Engineer: The target is HD-GYP domain-containing protein, from bacteria.
Target sequence: MALGDVYDALISRRVYKPPFSHRRAVEIIQEGRGGHFDPQVVDAFIACQEDLRQIALAHANHQDELEALEQTDDRRLTYSR
Starting antibody Fv, heavy and light chains, each numbered sequentially: VH: EVQLVESGAEVKKPGASVKVSCKASGYTFTNYDMHWVRQAPGQRLEWMGWINPKNGNTKYSQKFQDRVTITRDTSASTAYMELSSLRSEDTAIYYCARPLGDPNDPAFLYRKYIFDYWGQGTLVTVSS VL: QSALTQPASVSGSPGQSITISCTGTSSDIGDDYYVSWFQQHPGKAPKLMLYDDDERPSGVSSRFSGSKSGNTASLTISGLQAEDEADYYCSSRALGRGAVFGGGTKLTVL

Predicted structure:
Amino acid sequence: MALGDVYDALISRRVYKPPFSHRRAVEIIQEGRGGHFDPQVVDAFIACQEDLRQIALAHANHQDELEALEQTDDRRLTYSR
Amino acid sequence: EVQLVESGAEVKKPGASVKVSCKASGYTFTNYDMHWVRQAPGQRLEWMGWINPKNGNTKYSQKFQDRVTITRDTSASTAYMELSSLRSEDTAIYYCARPLGDPNDPAFLYRKYIFDYWGQGTLVTVSS
Amino acid sequence: QSALTQPASVSGSPGQSITISCTGTSSDIGDDYYVSWFQQHPGKAPKLMLYDDDERPSGVSSRFSGSKSGNTASLTISGLQAEDEADYYCSSRALGRGAVFGGGTKLTVL
Repeated sequence: MALGDVYDALISRRVYKPPFSHRRAVEIIQEGRGGHFDPQVVDAFIACQEDLRQIALAHANHQDELEALEQTDDRRLTYSR
Repeated sequence: EVQLVESGAEVKKPGASVKVSCKASGYTFTNYDMHWVRQAPGQRLEWMGWINPKNGNTKYSQKFQDRVTITRDTSASTAYMELSSLRSEDTAIYYCARPLGDPNDPAFLYRKYIFDYWGQGTLVTVSS
Repeated sequence: QSALTQPASVSGSPGQSITISCTGTSSDIGDDYYVSWFQQHPGKAPKLMLYDDDERPSGVSSRFSGSKSGNTASLTISGLQAEDEADYYCSSRALGRGAVFGGGTKLTVL
């Protein structure tokens, strides 16, 4: 399964389960680096993750998916809501 | 039938090392990480690390990273955990454990630490 | 900080329902981190009873159920039976640290 498809599955609402946050989906993919995923593919994903998040936001069908995609970094050093 | 069979109990002196084996059967050994979890008498379970048997990559708990080495022999479907510089507080039952799931299921990626199968446990006693 | 907090003990009578709690921080539990539950009888290896907060492995009785609200997960055992007397541990993934386990709850069936 391509990494982009994995990301989309993780941030989408599942049967009886809320979507993972963007931050958690990235974390899961990083944990797969060098095992399930080729390191270069993970590194490319990390470099362009914001573009993928924006695409997912444009296609989200549910409020909880939108809210989960807004959770990008616990520290959010320069950003305020 | 998935089985994990560990080596027998060990008695060691402080400063020694111990190497526990875990022989897997009933599944494709290289498709699942193998984890090591210990439990001191009356204490909680404590995760020590894992090995990916396909490529030999490991991850260790920060607590143990200076003293633990996890290895495998894929031809024998066996994982090993070696703990060095033993202290009396290392007296515990040491378990090998395998994660739940199907490697082809996307959910497998977030179930890495959900242990469905366990070895019978190896008691390691460290006493002077 | 990766401790999961459980009550030290709970008790119940045969046929009753009991609930064991497991509380962590938002980085241990919450919407993003699923909780697993293990049963351990004396001298035995742990047995997985629940995963993904509320899913049962094949062969685990439907008397065992799970739920999660905020940073607290719960294991509920209905129709309590003598063989349910055991230690119960919750577990979740700790950020960057692998699996973390609760301190365990001793269930006594009276």

Analyst: All of this is computed, not measured: the structures are modelled, and the binding outcomes reflect how a model rates each interface.

Engineer: The first mutant has four swaps: heavy leucine 100 to isoleucine and isoleucine 114 to serine in CDR-H3, light tyrosine 34 to isoleucine in CDR-L1, and light arginine 93 to leucine in CDR-L3. The two heavy residues touch nothing steadily. Light Tyr34 hydrogen-bonds the target's Arg14 and packs against its Lys17 and Phe20; light Arg93 pairs with Glu31 but crowds Arg24. Affinity-enhancing, affinity-reducing or affinity-neutral?

Analyst: Affinity-reducing, by prediction, so the starting design remains the best design so far. Light Ile34 keeps only Phe20, and light Leu93 makes only marginal contact. Lost polar contacts may contribute, but the binder also shifts, and four swaps together can't be separated.

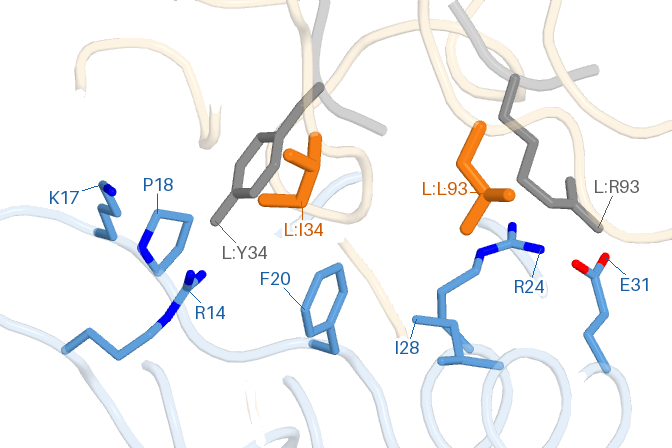
Light tyrosine 34 to isoleucine and arginine 93 to leucine, near the target's Arg14, Lys17, Phe20 and Glu31, with old side chains gray, new ones orange and target residues blue. The close-ups each come from a single predicted structure, whose polar contacts are dashed; the text goes by what most predictions agree on, which may be fewer bonds.

Engineer: Next, heavy asparagine 57 to threonine in CDR-H2, with light leucine 95 to arginine in CDR-L3. Heavy Asn57 grazes the target's Gly34, and light Leu95 packs on Glu27. Does the pair disrupt association with the target?

Analyst: No, association is predicted to be promoted, and this mutant becomes the best design so far. Light Arg95 forms a salt bridge with the target's Asp74, though it also sits near the like-charged Arg23. The new charge pairing is a plausible reason, but heavy Thr57 came along and may share the credit.

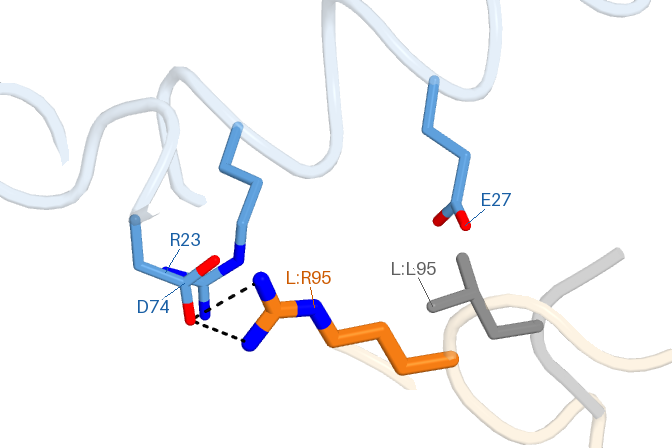
Light leucine 95 to arginine, with the target's Arg23, Glu27 and Asp74.

Engineer: Now a single swap in CDR-L1, light tyrosine 33 to tryptophan. The tyrosine packs on the target's Arg24 and hydrogen-bonds Glu27. How would you describe the impact on binding?

Analyst: Strongly negative, most likely; the best design so far is unchanged. Light Trp33 still packs on Arg24 and adds Ile28, but the hydrogen bond to Glu27 goes. The binder also shifts, and neighbouring light Asp32 loses its hydrogen bonds to Ser21. Tryptophan's extra bulk probably fits poorly here.

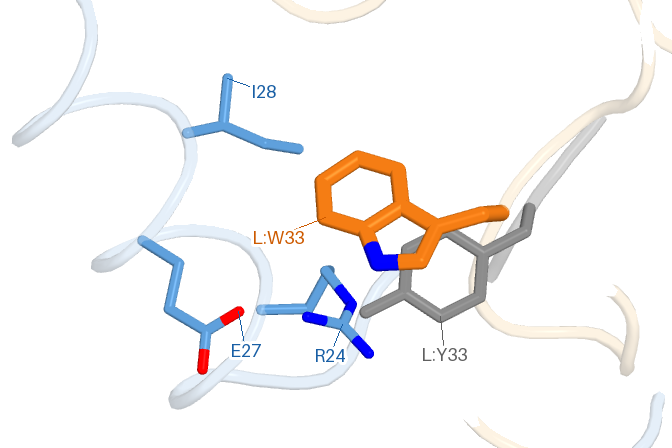
Light tyrosine 33 to tryptophan, with the target's Arg24, Glu27 and Ile28.

Engineer: In CDR-L2, light aspartate 54 to glutamate. The aspartate forms a salt bridge with the target's Lys17. Would this mutant bind better or worse than the best design so far?

Analyst: Neither; the prediction is about the same, and the swap isn't carried forward. Light Glu54 keeps the salt bridge. Light Asp53 gains one to the same lysine while light Glu55 loses its own. Both side chains are acidic, which likely explains why little changes.

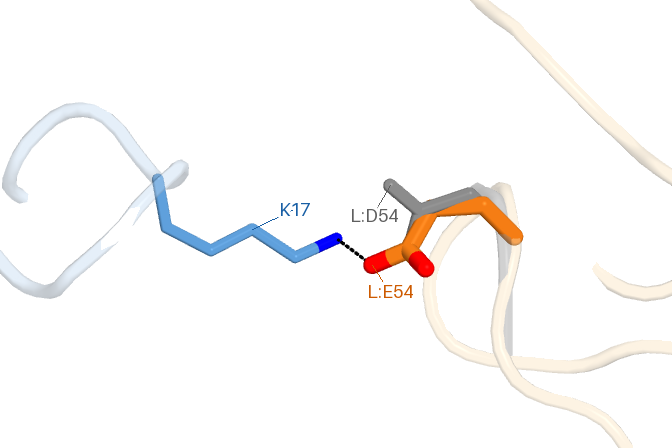
Light aspartate 54 to glutamate, with the target's Lys17.

Engineer: I'm looking at heavy tyrosine 110 to arginine, in CDR-H3. The tyrosine packs on the target's Leu10, Phe20 and Ile28. Does the swap make the binder stick better?

Analyst: No, binding is predicted to become far worse, and the best design so far stands. The model finds no reliable placement for this mutant, so there are no new contacts to read. A likely reason is that a charged arginine suits that greasy surface badly.

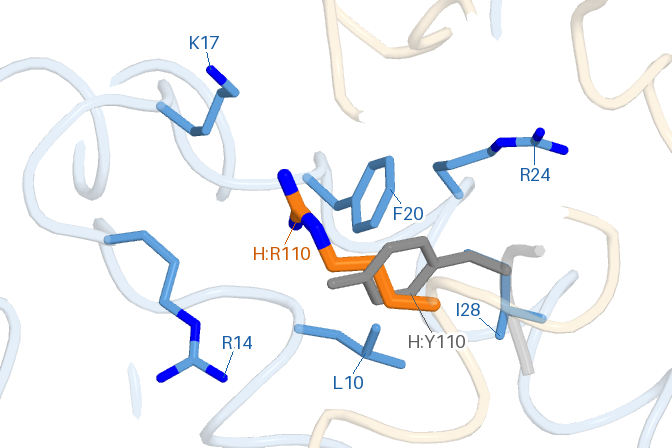
Heavy tyrosine 110 to arginine, near the target's Leu10, Phe20 and Ile28.

Engineer: Four swaps again: heavy proline 103 to arginine and proline 106 to leucine in CDR-H3, light aspartate 32 to glycine in CDR-L1, and light arginine 95 to lysine in CDR-L3. Heavy Pro103 grazes the target's His36 and heavy Pro106 packs on Met1. Light Asp32 hydrogen-bonds Ser21 and pairs with Arg23; light Arg95 pairs with Asp74. How do you categorise it?

Analyst: Strongly affinity-reducing, by prediction; nothing is carried forward. Again the modelled placement can't be trusted. Glycine has no side chain to replace the aspartate's contacts, which may matter, but the other three swaps could be responsible too.

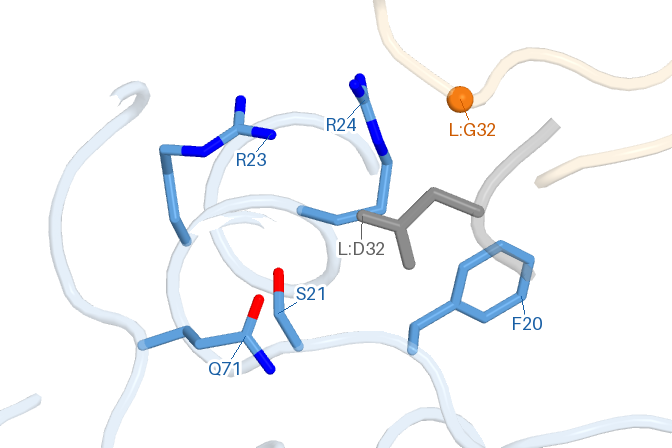
Light aspartate 32 to glycine, with the target's Ser21, Arg23 and Arg24.

Engineer: Heavy tyrosine 110 to arginine returns, now with light tyrosine 34 to phenylalanine in CDR-L1. Heavy Tyr110 still packs on the target's Leu10, Phe20 and Ile28; light Tyr34 hydrogen-bonds Arg14 and packs on Lys17 and Phe20. Is association disrupted?

Analyst: Yes, severely, according to the prediction, and the best design so far holds. No dependable placement emerges. The heavy arginine alone gives a similarly large loss, so it may account for this one; the light phenylalanine's own effect stays unknown.

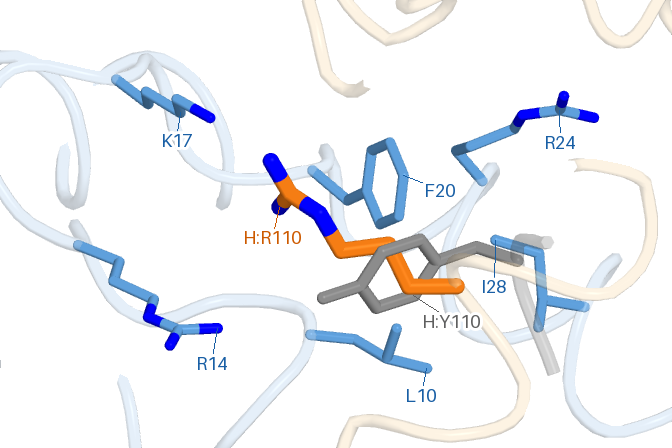
Heavy tyrosine 110 to arginine, near the target's Leu10, Phe20 and Ile28.

Engineer: Back to CDR-L1, with light aspartate 32 to glutamate. The aspartate hydrogen-bonds the target's Ser21, pairs with Arg23 and packs on Arg24. What is the likely impact on binding?

Analyst: Positive, most likely, and this mutant is the new best design so far. Light Glu32 keeps the Ser21 hydrogen bonds and the Arg23 salt bridge, and adds packing on Phe20. The longer acidic side chain probably reaches more of the target without giving up its charge pairing.

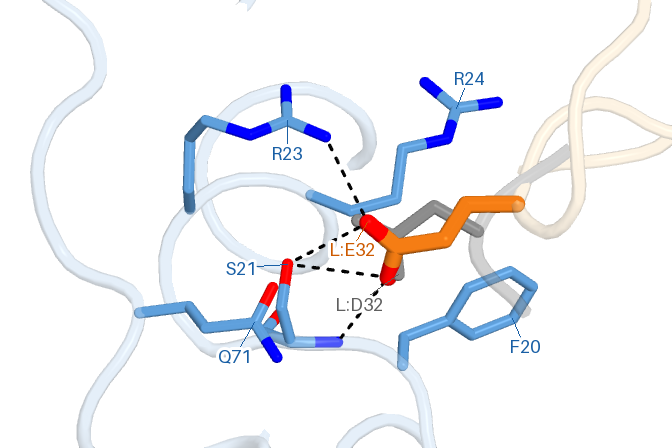
Light aspartate 32 to glutamate, with the target's Phe20, Ser21, Arg23 and Arg24.

Engineer: Heavy asparagine 104 to serine, in CDR-H3. The asparagine only grazes the target's Met1. Better or worse than the best design so far?

Analyst: Neither; it's predicted to be about the same, so the asparagine stays. Heavy Ser104 has the same slight contact with Met1. A residue that contributes so little probably has little to lose.

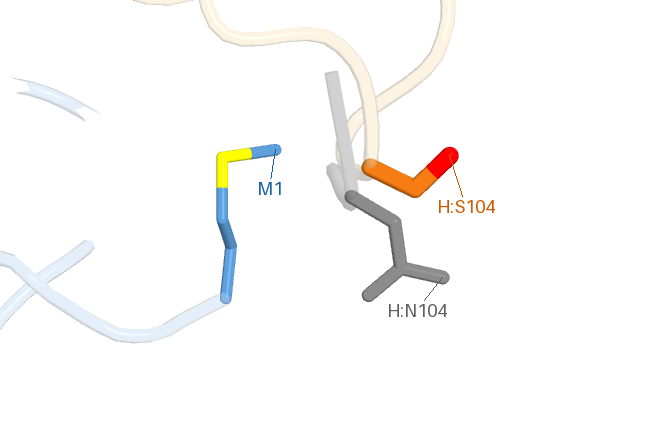
Heavy asparagine 104 to serine, beside the target's Met1.

Engineer: Two swaps: heavy leucine 109 to tryptophan in CDR-H3 and light tyrosine 34 to glutamate in CDR-L1. Heavy Leu109 packs on the target's Val6, His36 and Phe37. Light Tyr34 hydrogen-bonds Arg14 and packs on Lys17 and Phe20. Does the pair improve binding?

Analyst: No, it's predicted to make binding far worse, and neither swap is kept. Heavy Trp109 touches the same three residues, while light Glu34 retains only Phe20. Losing the tyrosine's contacts may hurt, but the bulky tryptophan can't be cleared.

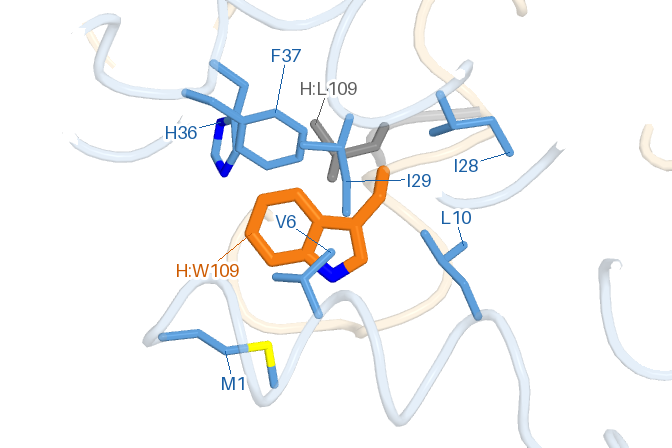
Heavy leucine 109 to tryptophan, with the target's Val6, His36 and Phe37.

Engineer: Heavy asparagine 52 to glycine in CDR-H2, with light arginine 93 to threonine in CDR-L3. Heavy Asn52 hydrogen-bonds the backbone of the target's Gly34 and Gly35. Light Arg93 pairs with Glu27 and Glu31 but sits close to Arg24. Enhancing, reducing or neutral?

Analyst: Affinity-neutral, by prediction, with the best design so far retained. Both new residues make only faint contacts, though heavy Pro53 and Lys54 pick up new ones on the glycines. Those may compensate, but the pair can't show what either swap does alone.

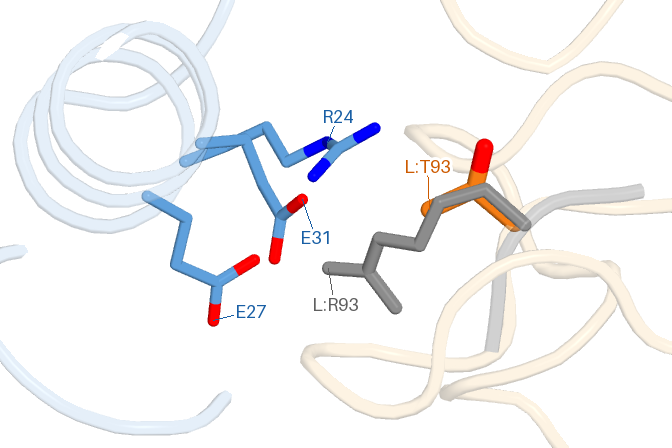
Light arginine 93 to threonine, with the target's Arg24, Glu27 and Glu31.

Engineer: Four swaps: heavy leucine 109 to threonine, lysine 112 to leucine and aspartate 116 to glycine, all in CDR-H3, plus light arginine 93 to glutamine in CDR-L3. Heavy Leu109 packs on the target's Val6, His36 and Phe37; heavy Lys112 hydrogen-bonds the backbone of Glu31; heavy Asp116 touches nothing steadily. Light Arg93 pairs with Glu27 and Glu31. Is association disrupted?

Analyst: No, it's predicted to be promoted, and this mutant becomes the best design so far. Heavy Thr109 keeps Val6 and Phe37, heavy Leu112 now packs on His36, and light Gln93 barely reaches Glu31. The contacts don't single out a cause, so the four swaps share the credit.

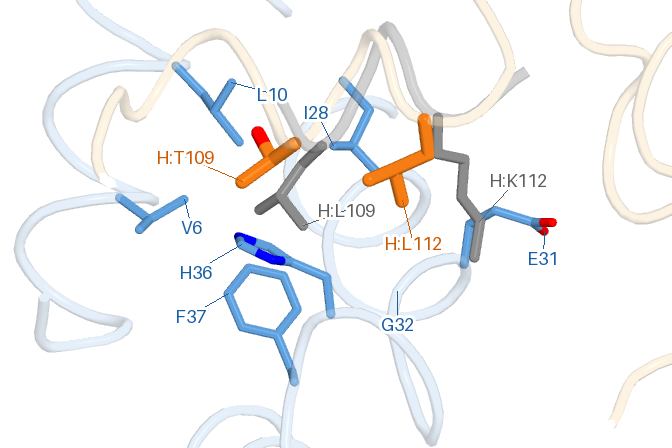
Heavy leucine 109 to threonine and lysine 112 to leucine, with the target's Val6, Glu31, His36 and Phe37.

Engineer: Light glutamate 32 to tryptophan, in CDR-L1. The glutamate hydrogen-bonds the target's Ser21, pairs with Arg23 and packs on Arg24. What impact do you expect?

Analyst: Strongly negative, most likely; the glutamate stays. Light Trp32 packs on Phe20, Ser21 and Arg24, but the side-chain hydrogen bonds to Ser21 and the salt bridge to Arg23 are gone. An uncharged ring probably can't replace an acid beside these arginines.

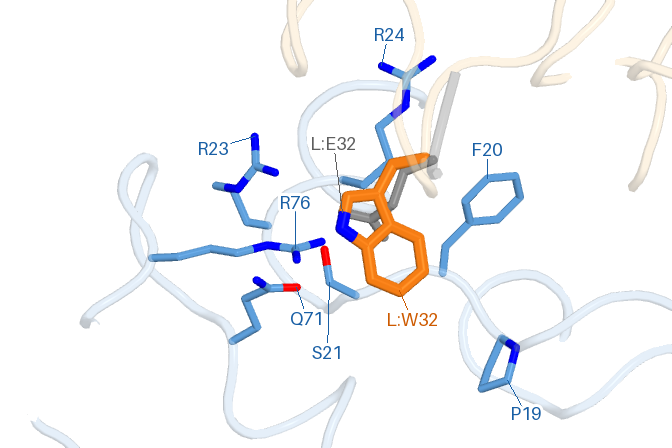
Light glutamate 32 to tryptophan, with the target's Phe20, Ser21, Arg23 and Arg24.

Engineer: Heavy tyrosine 110 to phenylalanine in CDR-H3, with light tyrosine 33 to threonine in CDR-L1. Heavy Tyr110 packs on the target's Leu10, Phe20 and Ile28. Light Tyr33 hydrogen-bonds Arg23 and Glu27 and packs on Arg24. Better or worse than the best design so far?

Analyst: Worse, by prediction, so both tyrosines remain. Heavy Phe110 keeps all three contacts, whereas light Thr33 only grazes Arg24. The small threonine looks the likelier cause, though the pair doesn't prove it.

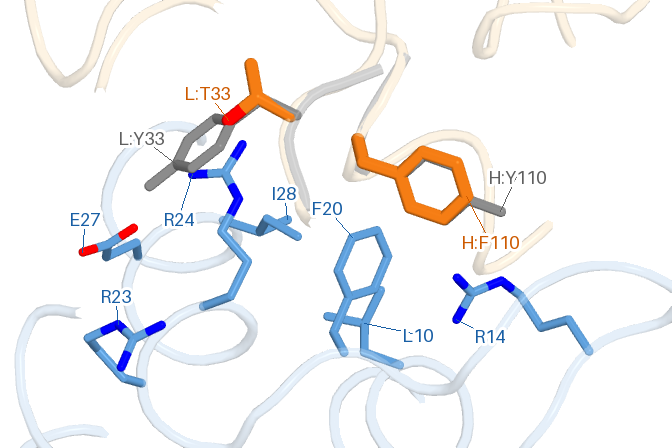
Heavy tyrosine 110 to phenylalanine and light tyrosine 33 to threonine, with the target's Leu10, Phe20, Arg24 and Glu27.

Engineer: Heavy aspartate 33 to alanine, in CDR-H1. The aspartate packs on the target's Gly35. Does this make the binder stick better?

Analyst: No, it's predicted to bind worse, and the best design so far is unchanged. Heavy Ala33 has no steady contact with the target. The smaller side chain probably leaves Gly35 uncovered.

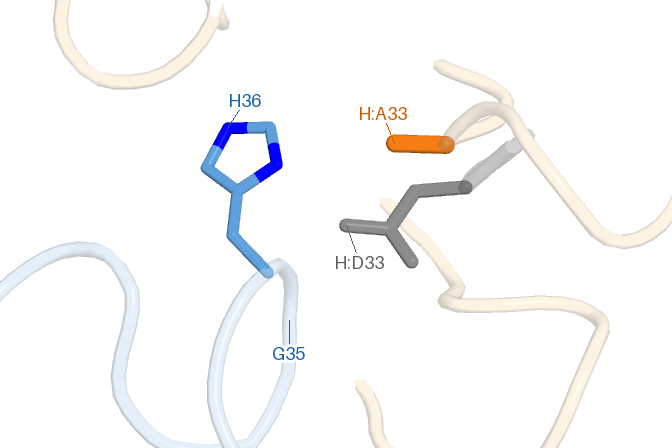
Heavy aspartate 33 to alanine, with the target's Gly35 and His36.

Engineer: Heavy proline 106 to isoleucine in CDR-H3, with light glutamate 32 back to aspartate in CDR-L1. Heavy Pro106 packs on the target's Met1 and Ala9. Light Glu32 hydrogen-bonds Ser21 and pairs with Arg23. How do you categorise this one?

Analyst: Affinity-reducing, by prediction; neither swap is carried forward. Both new residues keep their predecessors' contacts, and the only listed loss is heavy Asp33's packing on Gly35. The contacts don't clearly explain the drop, and the two swaps can't be separated.

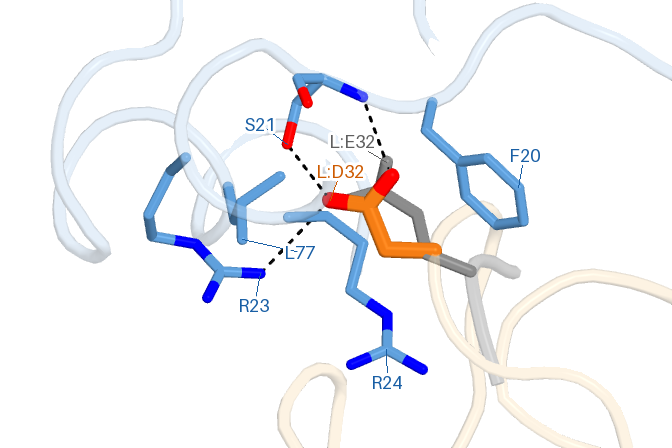
Light glutamate 32 to aspartate, with the target's Ser21, Arg23 and Arg24.

Engineer: Heavy aspartate 33 again, this time to lysine. It still packs on the target's Gly35. Does the swap disrupt association?

Analyst: Yes, the prediction is weaker binding, so the aspartate stays. Heavy Lys33 only brushes Gly35, and nearby heavy Trp50 loses its packing on Gly34 and Gly35. The longer, positively charged side chain probably fits this spot poorly.

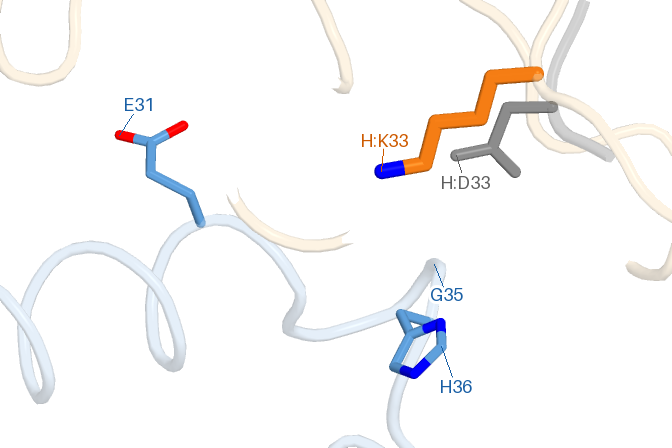
Heavy aspartate 33 to lysine, with the target's Glu31, Gly35 and His36.

Engineer: Which design finishes as the best?

Analyst: The mutant with heavy Thr109, Leu112 and Gly116 and light Gln93, which also carries the earlier heavy Thr57, light Arg95 and light Glu32. It's predicted to bind far better than the starting design.
Final design, heavy and light chains: VH: EVQLVESGAEVKKPGASVKVSCKASGYTFTNYDMHWVRQAPGQRLEWMGWINPKNGTTKYSQKFQDRVTITRDTSASTAYMELSSLRSEDTAIYYCARPLGDPNDPAFTYRLYIFGYWGQGTLVTVSS VL: QSALTQPASVSGSPGQSITISCTGTSSDIGDEYYVSWFQQHPGKAPKLMLYDDDERPSGVSSRFSGSKSGNTASLTISGLQAEDEADYYCSSQARGRGAVFGGGTKLTVL

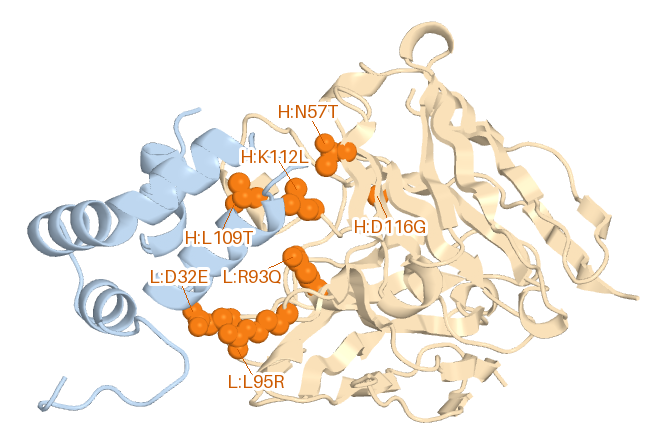
The whole final complex, with the target pale blue, the binder pale orange and the side chains that differ from the start shown as orange spheres.

Engineer: So what does this target want from a binder?

Analyst: The predictions favor an acid at light 32, facing the target's Ser21, Arg23 and Arg24. Glutamate does better than aspartate when swapped alone, and tryptophan does far worse. Light 54 also wants an acid, for Lys17, and either aspartate or glutamate serves.

Light 33 favors tyrosine, which combines an aromatic ring with hydrogen bonding to Glu27. Tryptophan is far worse there, and threonine is suspect. Heavy 110 needs an uncharged aromatic against Leu10, Phe20 and Ile28; avoid arginine. Phenylalanine preserves the contacts but is untested alone. Keeping tyrosine at light 34 is prudent, since every mutant that replaces it does worse, always alongside other swaps.

At heavy 33, keep aspartate near Gly35, as alanine and lysine both weaken the prediction. Arginine at light 95 can pair with the target's acids, and heavy Thr109 and Leu112 belong to a favorable set, but none of these is proven alone. Light 93 doesn't seem to need its arginine, and heavy 104 tolerates serine. Above all, avoid losing acids beside the target's basic residues or putting charge into its greasy patch.